Designing a nanobody against a plant SUMO protein, round by round

Target, small ubiquitin-related modifier (SUMO) from Erythranthe guttata: MSTSGEEENQKPIAQPGYVNIKVNSQDGKQVFFRINRNTPLKKLMCAYRAKESLDNSIVFLFNGGRIRETHTPDKLEMKDGDEIDAMSNQIGGATSTDHA

Starting nanobody, numbered sequentially from its first residue: EVQLVESGGGLVRAGGSLRLSCAASLRGLDSDLYDVGWFRQDPGKEREFVAAIGLGSGYTSYPDSVKGRFTISKDNARNAVYLQMNNLKPEDTAVYYCAVWAVVQPPSGEERYWGQGTQVTVSS

Every structure and effect described here is computed, not measured, and may not reflect how these proteins really bind.

1. Q: Tell me if E110Y, a swap in CDR3, compromises binding.

A: Yes, predicted binding is compromised, so the starting design stays as the template, the best design so far. In the template, E110 forms a salt bridge with the target's R34 and also touches its P12. Y110 still lies against R34 but loses P12. Tyrosine has no negative charge to pair with R34, which is a likely reason for the drop. Elsewhere, the binder's E46 loses its salt bridge with the target's K11.

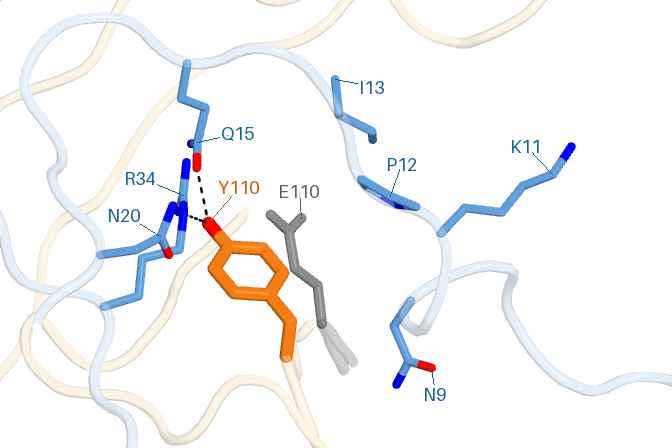
Close-up of E110Y, with the old side chain in gray, the new one in orange and the target's residues, including K11, P12 and R34, in blue. In every panel, a dashed line is a polar contact in that particular model; the description keeps to bonds found in a majority of the models.

2. Q: Would you expect T60L + S108A to loosen this binder's hold on the target?

A: No, the predicted hold is about unchanged, and the template stays as it was. T60, in CDR2, only grazes the target's N36, and L60 does the same. S108, in CDR3, has no steady contact with the target before or after it becomes alanine. With so little at stake at either position, a flat result is unsurprising. E110 does gain a hydrogen bond to the backbone of the target's I13, with no clear benefit.

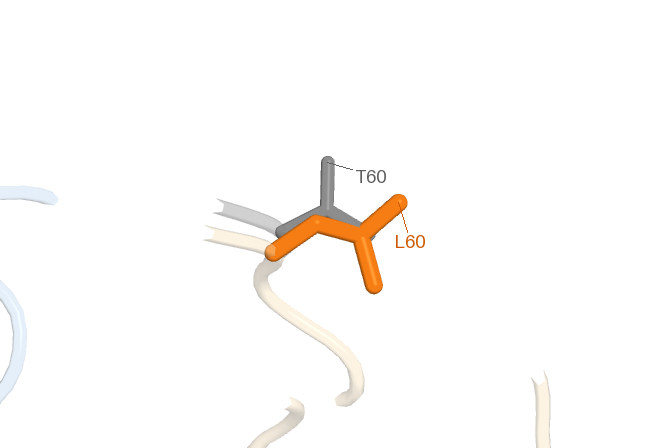
Close-up of T60L, where no target residue is close enough to be drawn.

3. Q: Statement: T60P + V103T would impair recognition of the target. True?

A: True, recognition is predicted to be impaired, and the template is kept. V103, in CDR3, rests on the target's F33 and I35 and pairs backbone to backbone with R34. T103 gives all of that up and sits against T39 instead, while P60 loses the slight contact with N36. The whole pose shifts, and the neighboring V104 picks up I35, K43 and L44. Threonine is more polar than valine, so it may suit the greasy F33 and I35 less well, but the two swaps cannot be separated here.

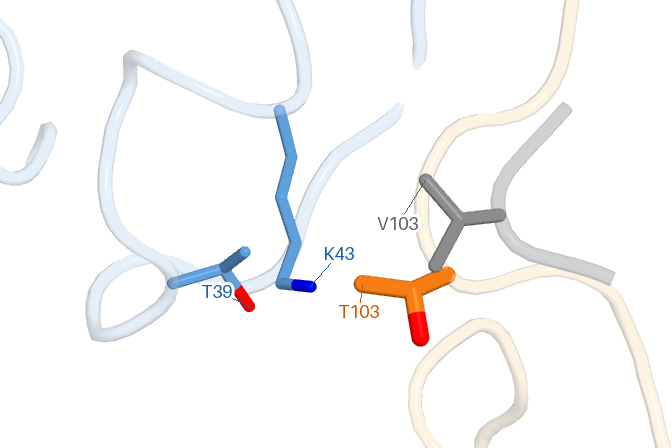
Close-up of V103T, the old binder laid onto the new pose, with the target's T39 and K43.

4. Q: In a hypothetical where the template acquires E110F, which direction would binding move?

A: Downward, most likely, by the prediction; the template does not change. F110 still lies against the target's R34, but the salt bridge that E110 made there is gone, and so is the contact with P12. Like tyrosine in round 1, phenylalanine brings an aromatic ring but no negative charge, which probably costs more than the ring returns. The binder's Q105 also loses its packing on R34.

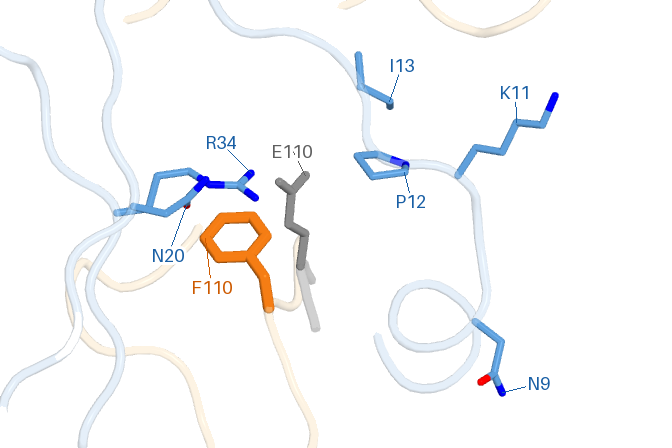
Close-up of E110F, with target residues including P12, I13 and R34.

5. Q: Categorise Y59S: affinity-enhancing, affinity-reducing, or affinity-neutral.

A: Affinity-reducing, and by a large predicted margin, so the swap is dropped. Y59, in CDR2, lies across the target's N38 and T39. With S59 the model settles on no reliable pose, so there are no new contacts to read. Serine is much smaller than tyrosine, and probably cannot cover those two residues.

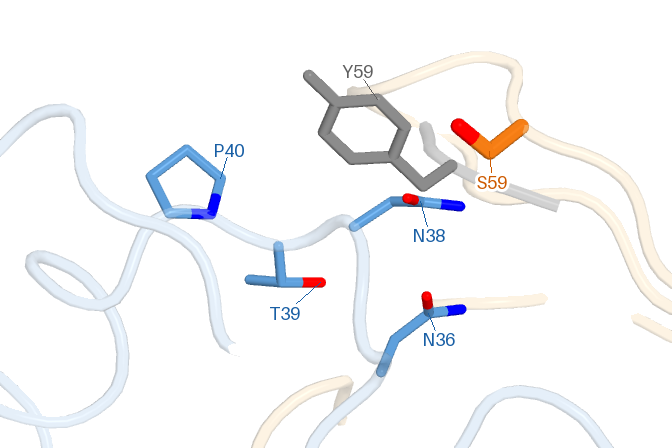
Close-up of Y59S, with the target's N36, N38, T39 and P40.

6. Q: Tell me if R112D compromises binding.

A: No, predicted binding is about intact, though it is no better either, and the template stands. R112, in CDR3, packs on the target's I13 and hydrogen bonds to Q15, but its positive charge sits close to the like charge of R34. D112 reverses the charge and forms a salt bridge with R34, at the price of the I13 and Q15 contacts. The E46 salt bridge with K11 goes too. Gains and losses may simply cancel.

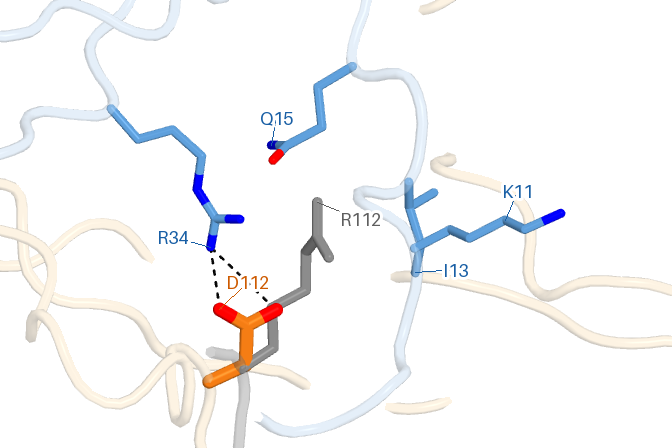
Close-up of R112D, with the target's K11, I13, Q15 and R34.

7. Q: Would you expect G56T + Y59K to loosen this binder's hold on the target?

A: Yes, the hold is predicted to loosen, and the template is unchanged. Both swaps are in CDR2. Position 56 touches nothing on the target before or after. K59 keeps N38 but loses T39, perhaps because a flexible charged chain covers less than a flat aromatic ring. The pose also shifts: D35 gains a hydrogen bond to N36 and W101 one to Y18, while A52, S61 and W101 stop packing on Y18. The share of each swap is unknown.

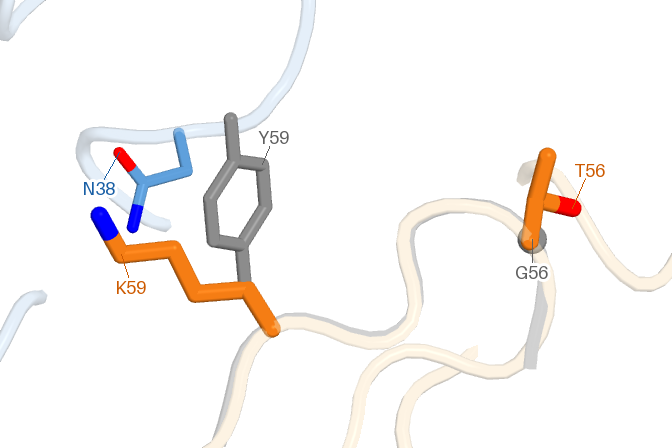
Close-up of G56T and Y59K, the old binder laid onto the new pose, with the target's N38.

8. Q: Statement: D35F would impair recognition of the target. True?

A: True, and the predicted impairment is large; the template stays. D35, in CDR1, hydrogen bonds to the target's Y18 and packs on it. No trustworthy pose emerges with F35, so its contacts are unknown. Phenylalanine's side chain is uncharged and cannot hydrogen bond, so the link to Y18 is presumably lost.

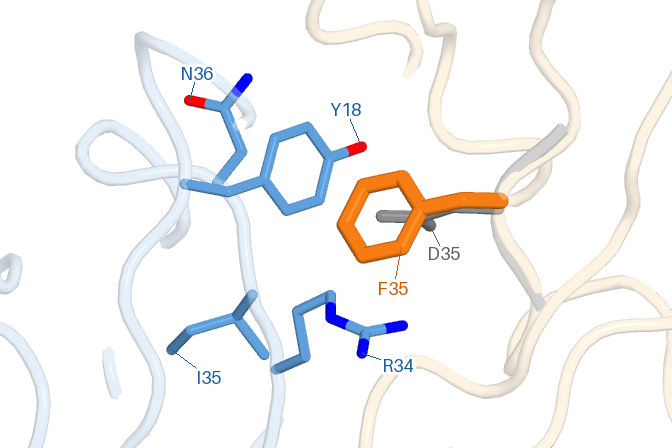
Close-up of D35F, the variant laid onto the earlier design's pose, with the target's Y18, R34, I35 and N36.

9. Q: In a hypothetical where the template acquires I53Y + G56A, which direction would binding move?

A: Downward, most likely, in the model's view, and neither swap is kept. Both positions are in CDR2. Residue 53 has no steady contact with the target as isoleucine or as tyrosine, and A56 merely brushes K43. The visible losses are elsewhere: S61 leaves Y18 and E110 leaves P12. The contacts do not show why these swaps would cause that, or which one matters.

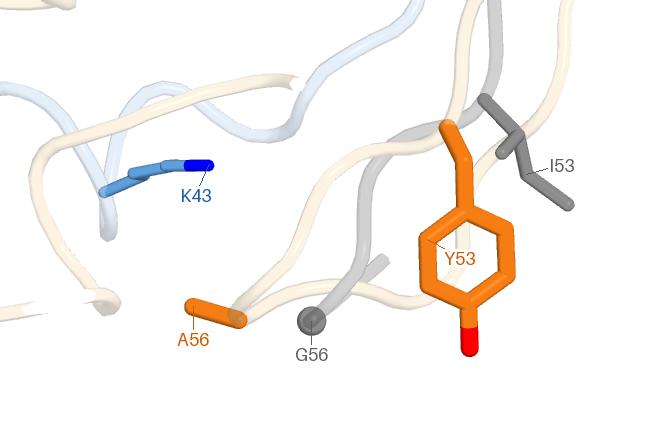
Close-up of I53Y and G56A, with the target's K43.

10. Q: Categorise Y59F: affinity-enhancing, affinity-reducing, or affinity-neutral.

A: Affinity-reducing, with a large predicted loss, so Y59 remains in the template. Phenylalanine keeps the aromatic ring and drops only the hydroxyl, yet the model again finds no dependable pose. Size alone therefore does not secure this position beside N38 and T39. The template shows no hydrogen bond from Y59 to the target, so the contacts leave the severity unexplained.

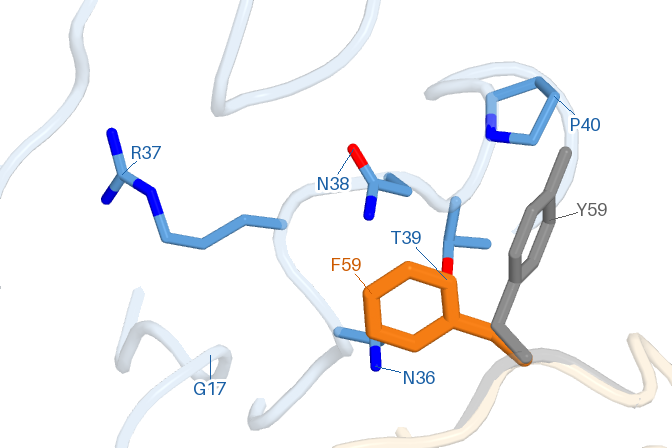
Close-up of Y59F, the variant laid onto the earlier design's pose, with target residues including N36, N38 and T39.

11. Q: Tell me if Y59M compromises binding.

A: Yes, predicted binding is compromised, though less severely than with Y59S or Y59F, and the template holds. M59 still packs on the target's N38 but no longer reaches T39. Methionine has no aromatic ring, which may explain the thinner coverage. Contacts farther off also go: E46 with K11, S61 with Y18, and E110 with P12.

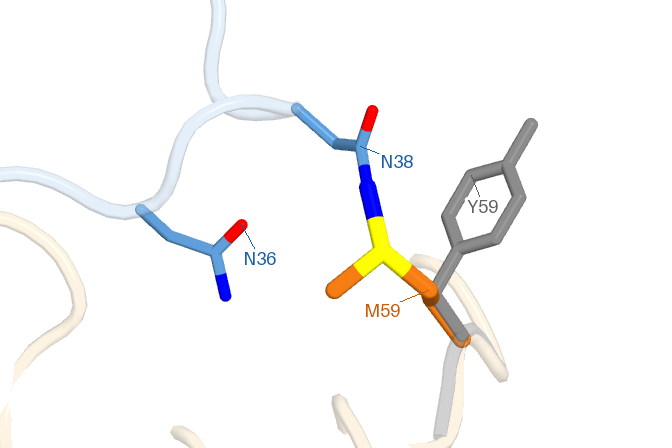
Close-up of Y59M, the old binder laid onto the new pose, with the target's N36 and N38.

12. Q: Would you expect P107I + E110Y to loosen this binder's hold on the target?

A: No, the hold is predicted to tighten, and this pair becomes the new template. P107, in CDR3, touches only the target's F32. I107 packs on N20, F32, F33 and R34 and pairs with F32 backbone to backbone. Y110 now hydrogen bonds to R34 as well as packing on it. The pose shifts, giving D35 a bond to N36 and W101 one to Y18, while E46 loses K11. Isoleucine's larger greasy surface probably helps beside the two phenylalanines. E110Y alone did worse in round 1, so its value seems to depend on its setting; P107I has no test of its own.

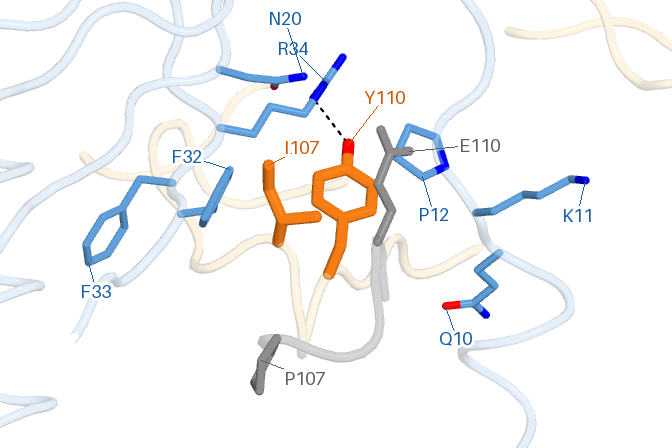
Close-up of P107I and E110Y, with target residues including P12, N20, F32, F33 and R34.

13. Q: Statement: P106S would impair recognition of the target. True?

A: True, with a large predicted impairment, so the round 12 template is retained. P106, in CDR3, packs on the target's F33 and K51, and S106 still touches both. The contacts therefore do not account for the size of the loss. Serine's greater polarity next to F33 may be part of it.

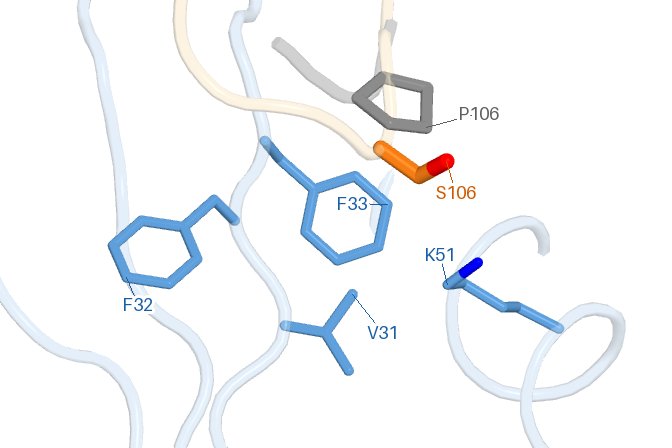
Close-up of P106S, with the target's V31, F32, F33 and K51.

14. Q: In a hypothetical where the template acquires D35T, which direction would binding move?

A: Downward, most likely, and far down by the prediction; D35 stays. In this template D35 hydrogen bonds to both Y18 and N36 of the target. T35 yields no reliable pose. Threonine can hydrogen bond but is uncharged, so the negative charge, also missing in round 8's D35F, may be what matters.

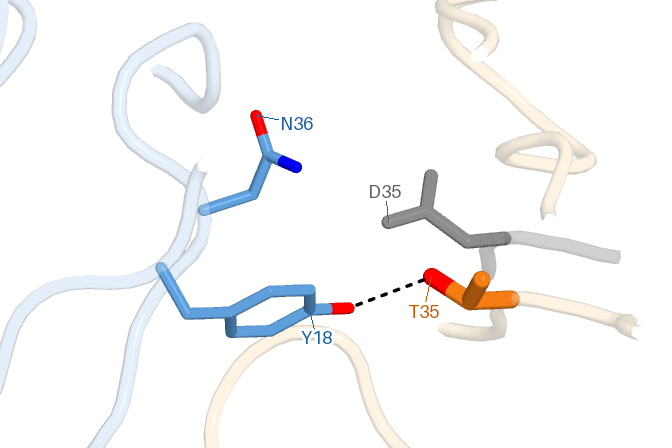
Close-up of D35T, with the target's Y18 and N36.

15. Q: Categorise V103Y: affinity-enhancing, affinity-reducing, or affinity-neutral.

A: Affinity-reducing, with a large predicted loss, and the template is not altered. Here V103 pairs backbone to backbone with the target's N36 and packs on T39. Y103 pairs with R34 instead and packs on I35, T39 and K43. Despite that broader contact, the pose shifts and the hydrogen bonds from D35 to N36 and from W101 to Y18 disappear. Tyrosine is probably too bulky for this spot.

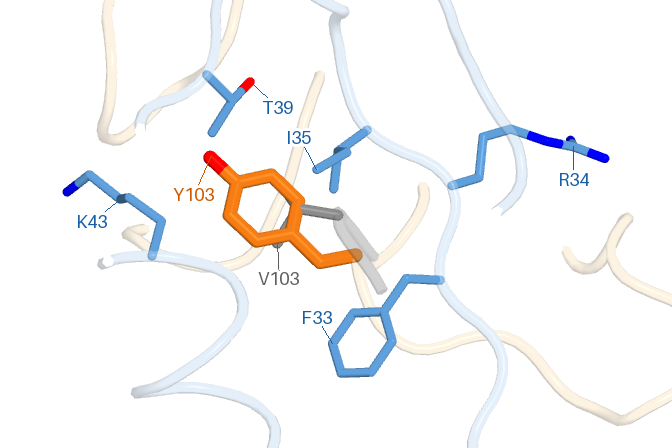
Close-up of V103Y, the old binder laid onto the new pose, with the target's F33, R34, I35, T39 and K43.

16. Q: Tell me if D35M + V104L compromises binding.

A: Yes, predicted binding is badly compromised, and neither swap is adopted. D35 holds Y18 and N36 by hydrogen bonds, while V104, in CDR3, packs on the target's F33, I35, K43 and L44. No confident placement is found for the variant. Methionine, like phenylalanine and threonine before it, lacks aspartate's charge, which could explain the loss. V104L is not isolated, so its own effect is unknown.

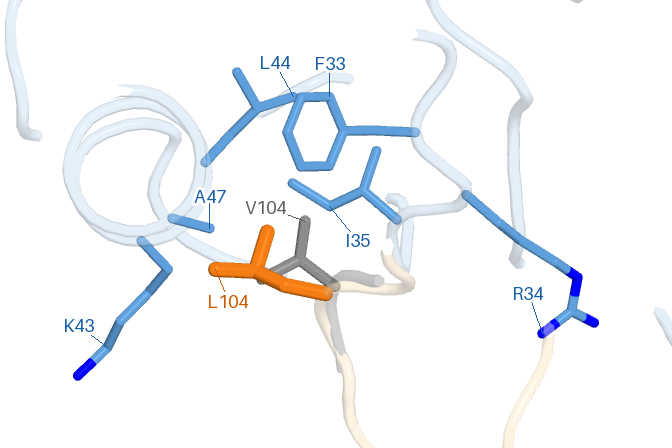
Close-up of V104L, the variant laid onto the earlier design's pose, with target residues including F33, I35, K43 and L44.

17. Q: Would you expect I107L + Y110R to loosen this binder's hold on the target?

A: Yes, it is predicted to loosen greatly, so I107 and Y110 stay in the template. L107 keeps the backbone pairing with F32 and the packing on it, but loses N20, F33 and R34. R110 makes no steady contact, whereas Y110 had bonded to and packed on R34. Two arginines carry the same charge and would tend to repel, a plausible contributor. The swaps came together, so the blame cannot be divided.

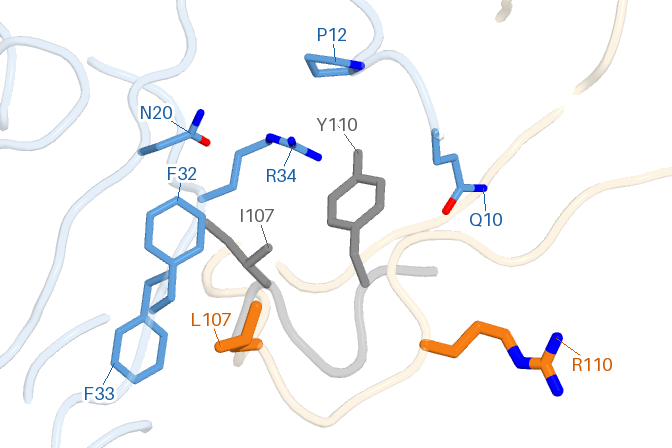
Close-up of I107L and Y110R, with target residues including P12, N20, F32, F33 and R34.

18. Q: Statement: L33D would impair recognition of the target. True?

A: Not true; recognition is predicted to improve, and L33D joins the template. L33, in CDR1, packs on the target's K43, a greasy side chain against a charged one. D33 forms a salt bridge with K43 instead. Opposite charges attract, which suits this spot better and is the likely source of the gain.

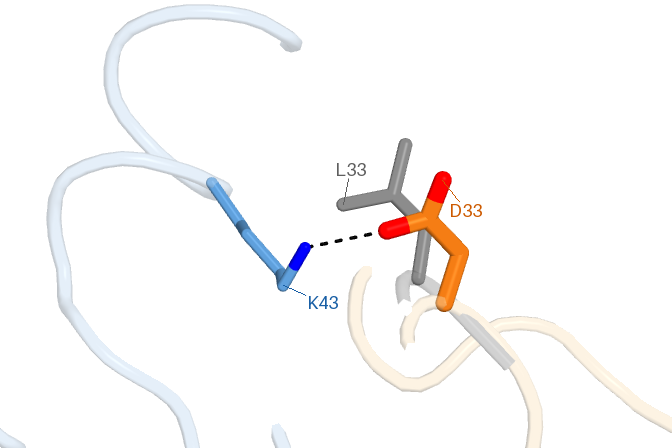
Close-up of L33D, with the target's K43.

19. Q: In a hypothetical where the template acquires R112Y, which direction would binding move?

A: Upward, most likely, according to the model, and the swap is carried forward. In this template R112 hydrogen bonds to the target's Q15 but sits near the like charge of R34. Y112 gives up Q15, packs on P12 and I13, and hydrogen bonds to the backbone of I13. Removing the like charge and adding an aromatic ring beside greasy residues probably both help.

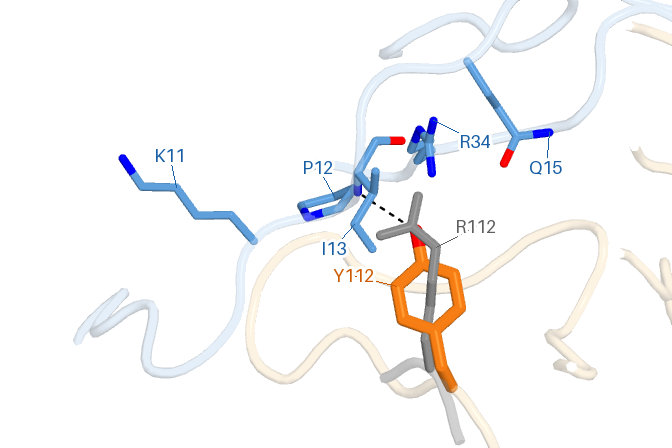
Close-up of R112Y, with the target's K11, P12, I13, Q15 and R34.

The overall best is this last design, which carries L33D, P107I, E110Y and R112Y and is predicted to be a large improvement on the start: EVQLVESGGGLVRAGGSLRLSCAASLRGLDSDDYDVGWFRQDPGKEREFVAAIGLGSGYTSYPDSVKGRFTISKDNARNAVYLQMNNLKPEDTAVYYCAVWAVVQPISGYEYYWGQGTQVTVSS

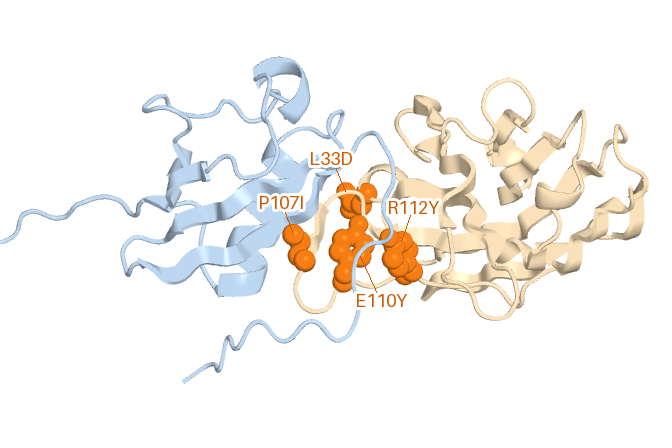
The whole final complex, with the target in pale blue, the binder in pale orange and the side chains that differ from the start as orange spheres.

Q: What does this target want from a binder?

A: The predictions favor acids in CDR1: D33 to pair with K43, and D35 to hydrogen bond to Y18 and N36. Every replacement of D35 fares far worse, though methionine was tried only alongside V104L. In CDR2 they favor keeping Y59 against N38; serine, phenylalanine and methionine all lose ground, as does lysine paired with G56T.

CDR3 carries much of the rest. Compact, greasy V103 and V104 lie along the strand and helix residues, and polar or bulky swaps at 103 do worse, although the threonine came with T60P. P106 is best left alone. I107 suits F32 and F33, and Y110 suits R34 in that company, but Y110 without I107 falls short of the original glutamate. At 112, tyrosine against P12 and I13 is favored, while aspartate in the starting design merely broke even.

The main things to avoid are positive charge near R34, loss of the acid at 35, and hope of easy gains from CDR2 positions that hardly touch the target, such as 53, 56 and 60.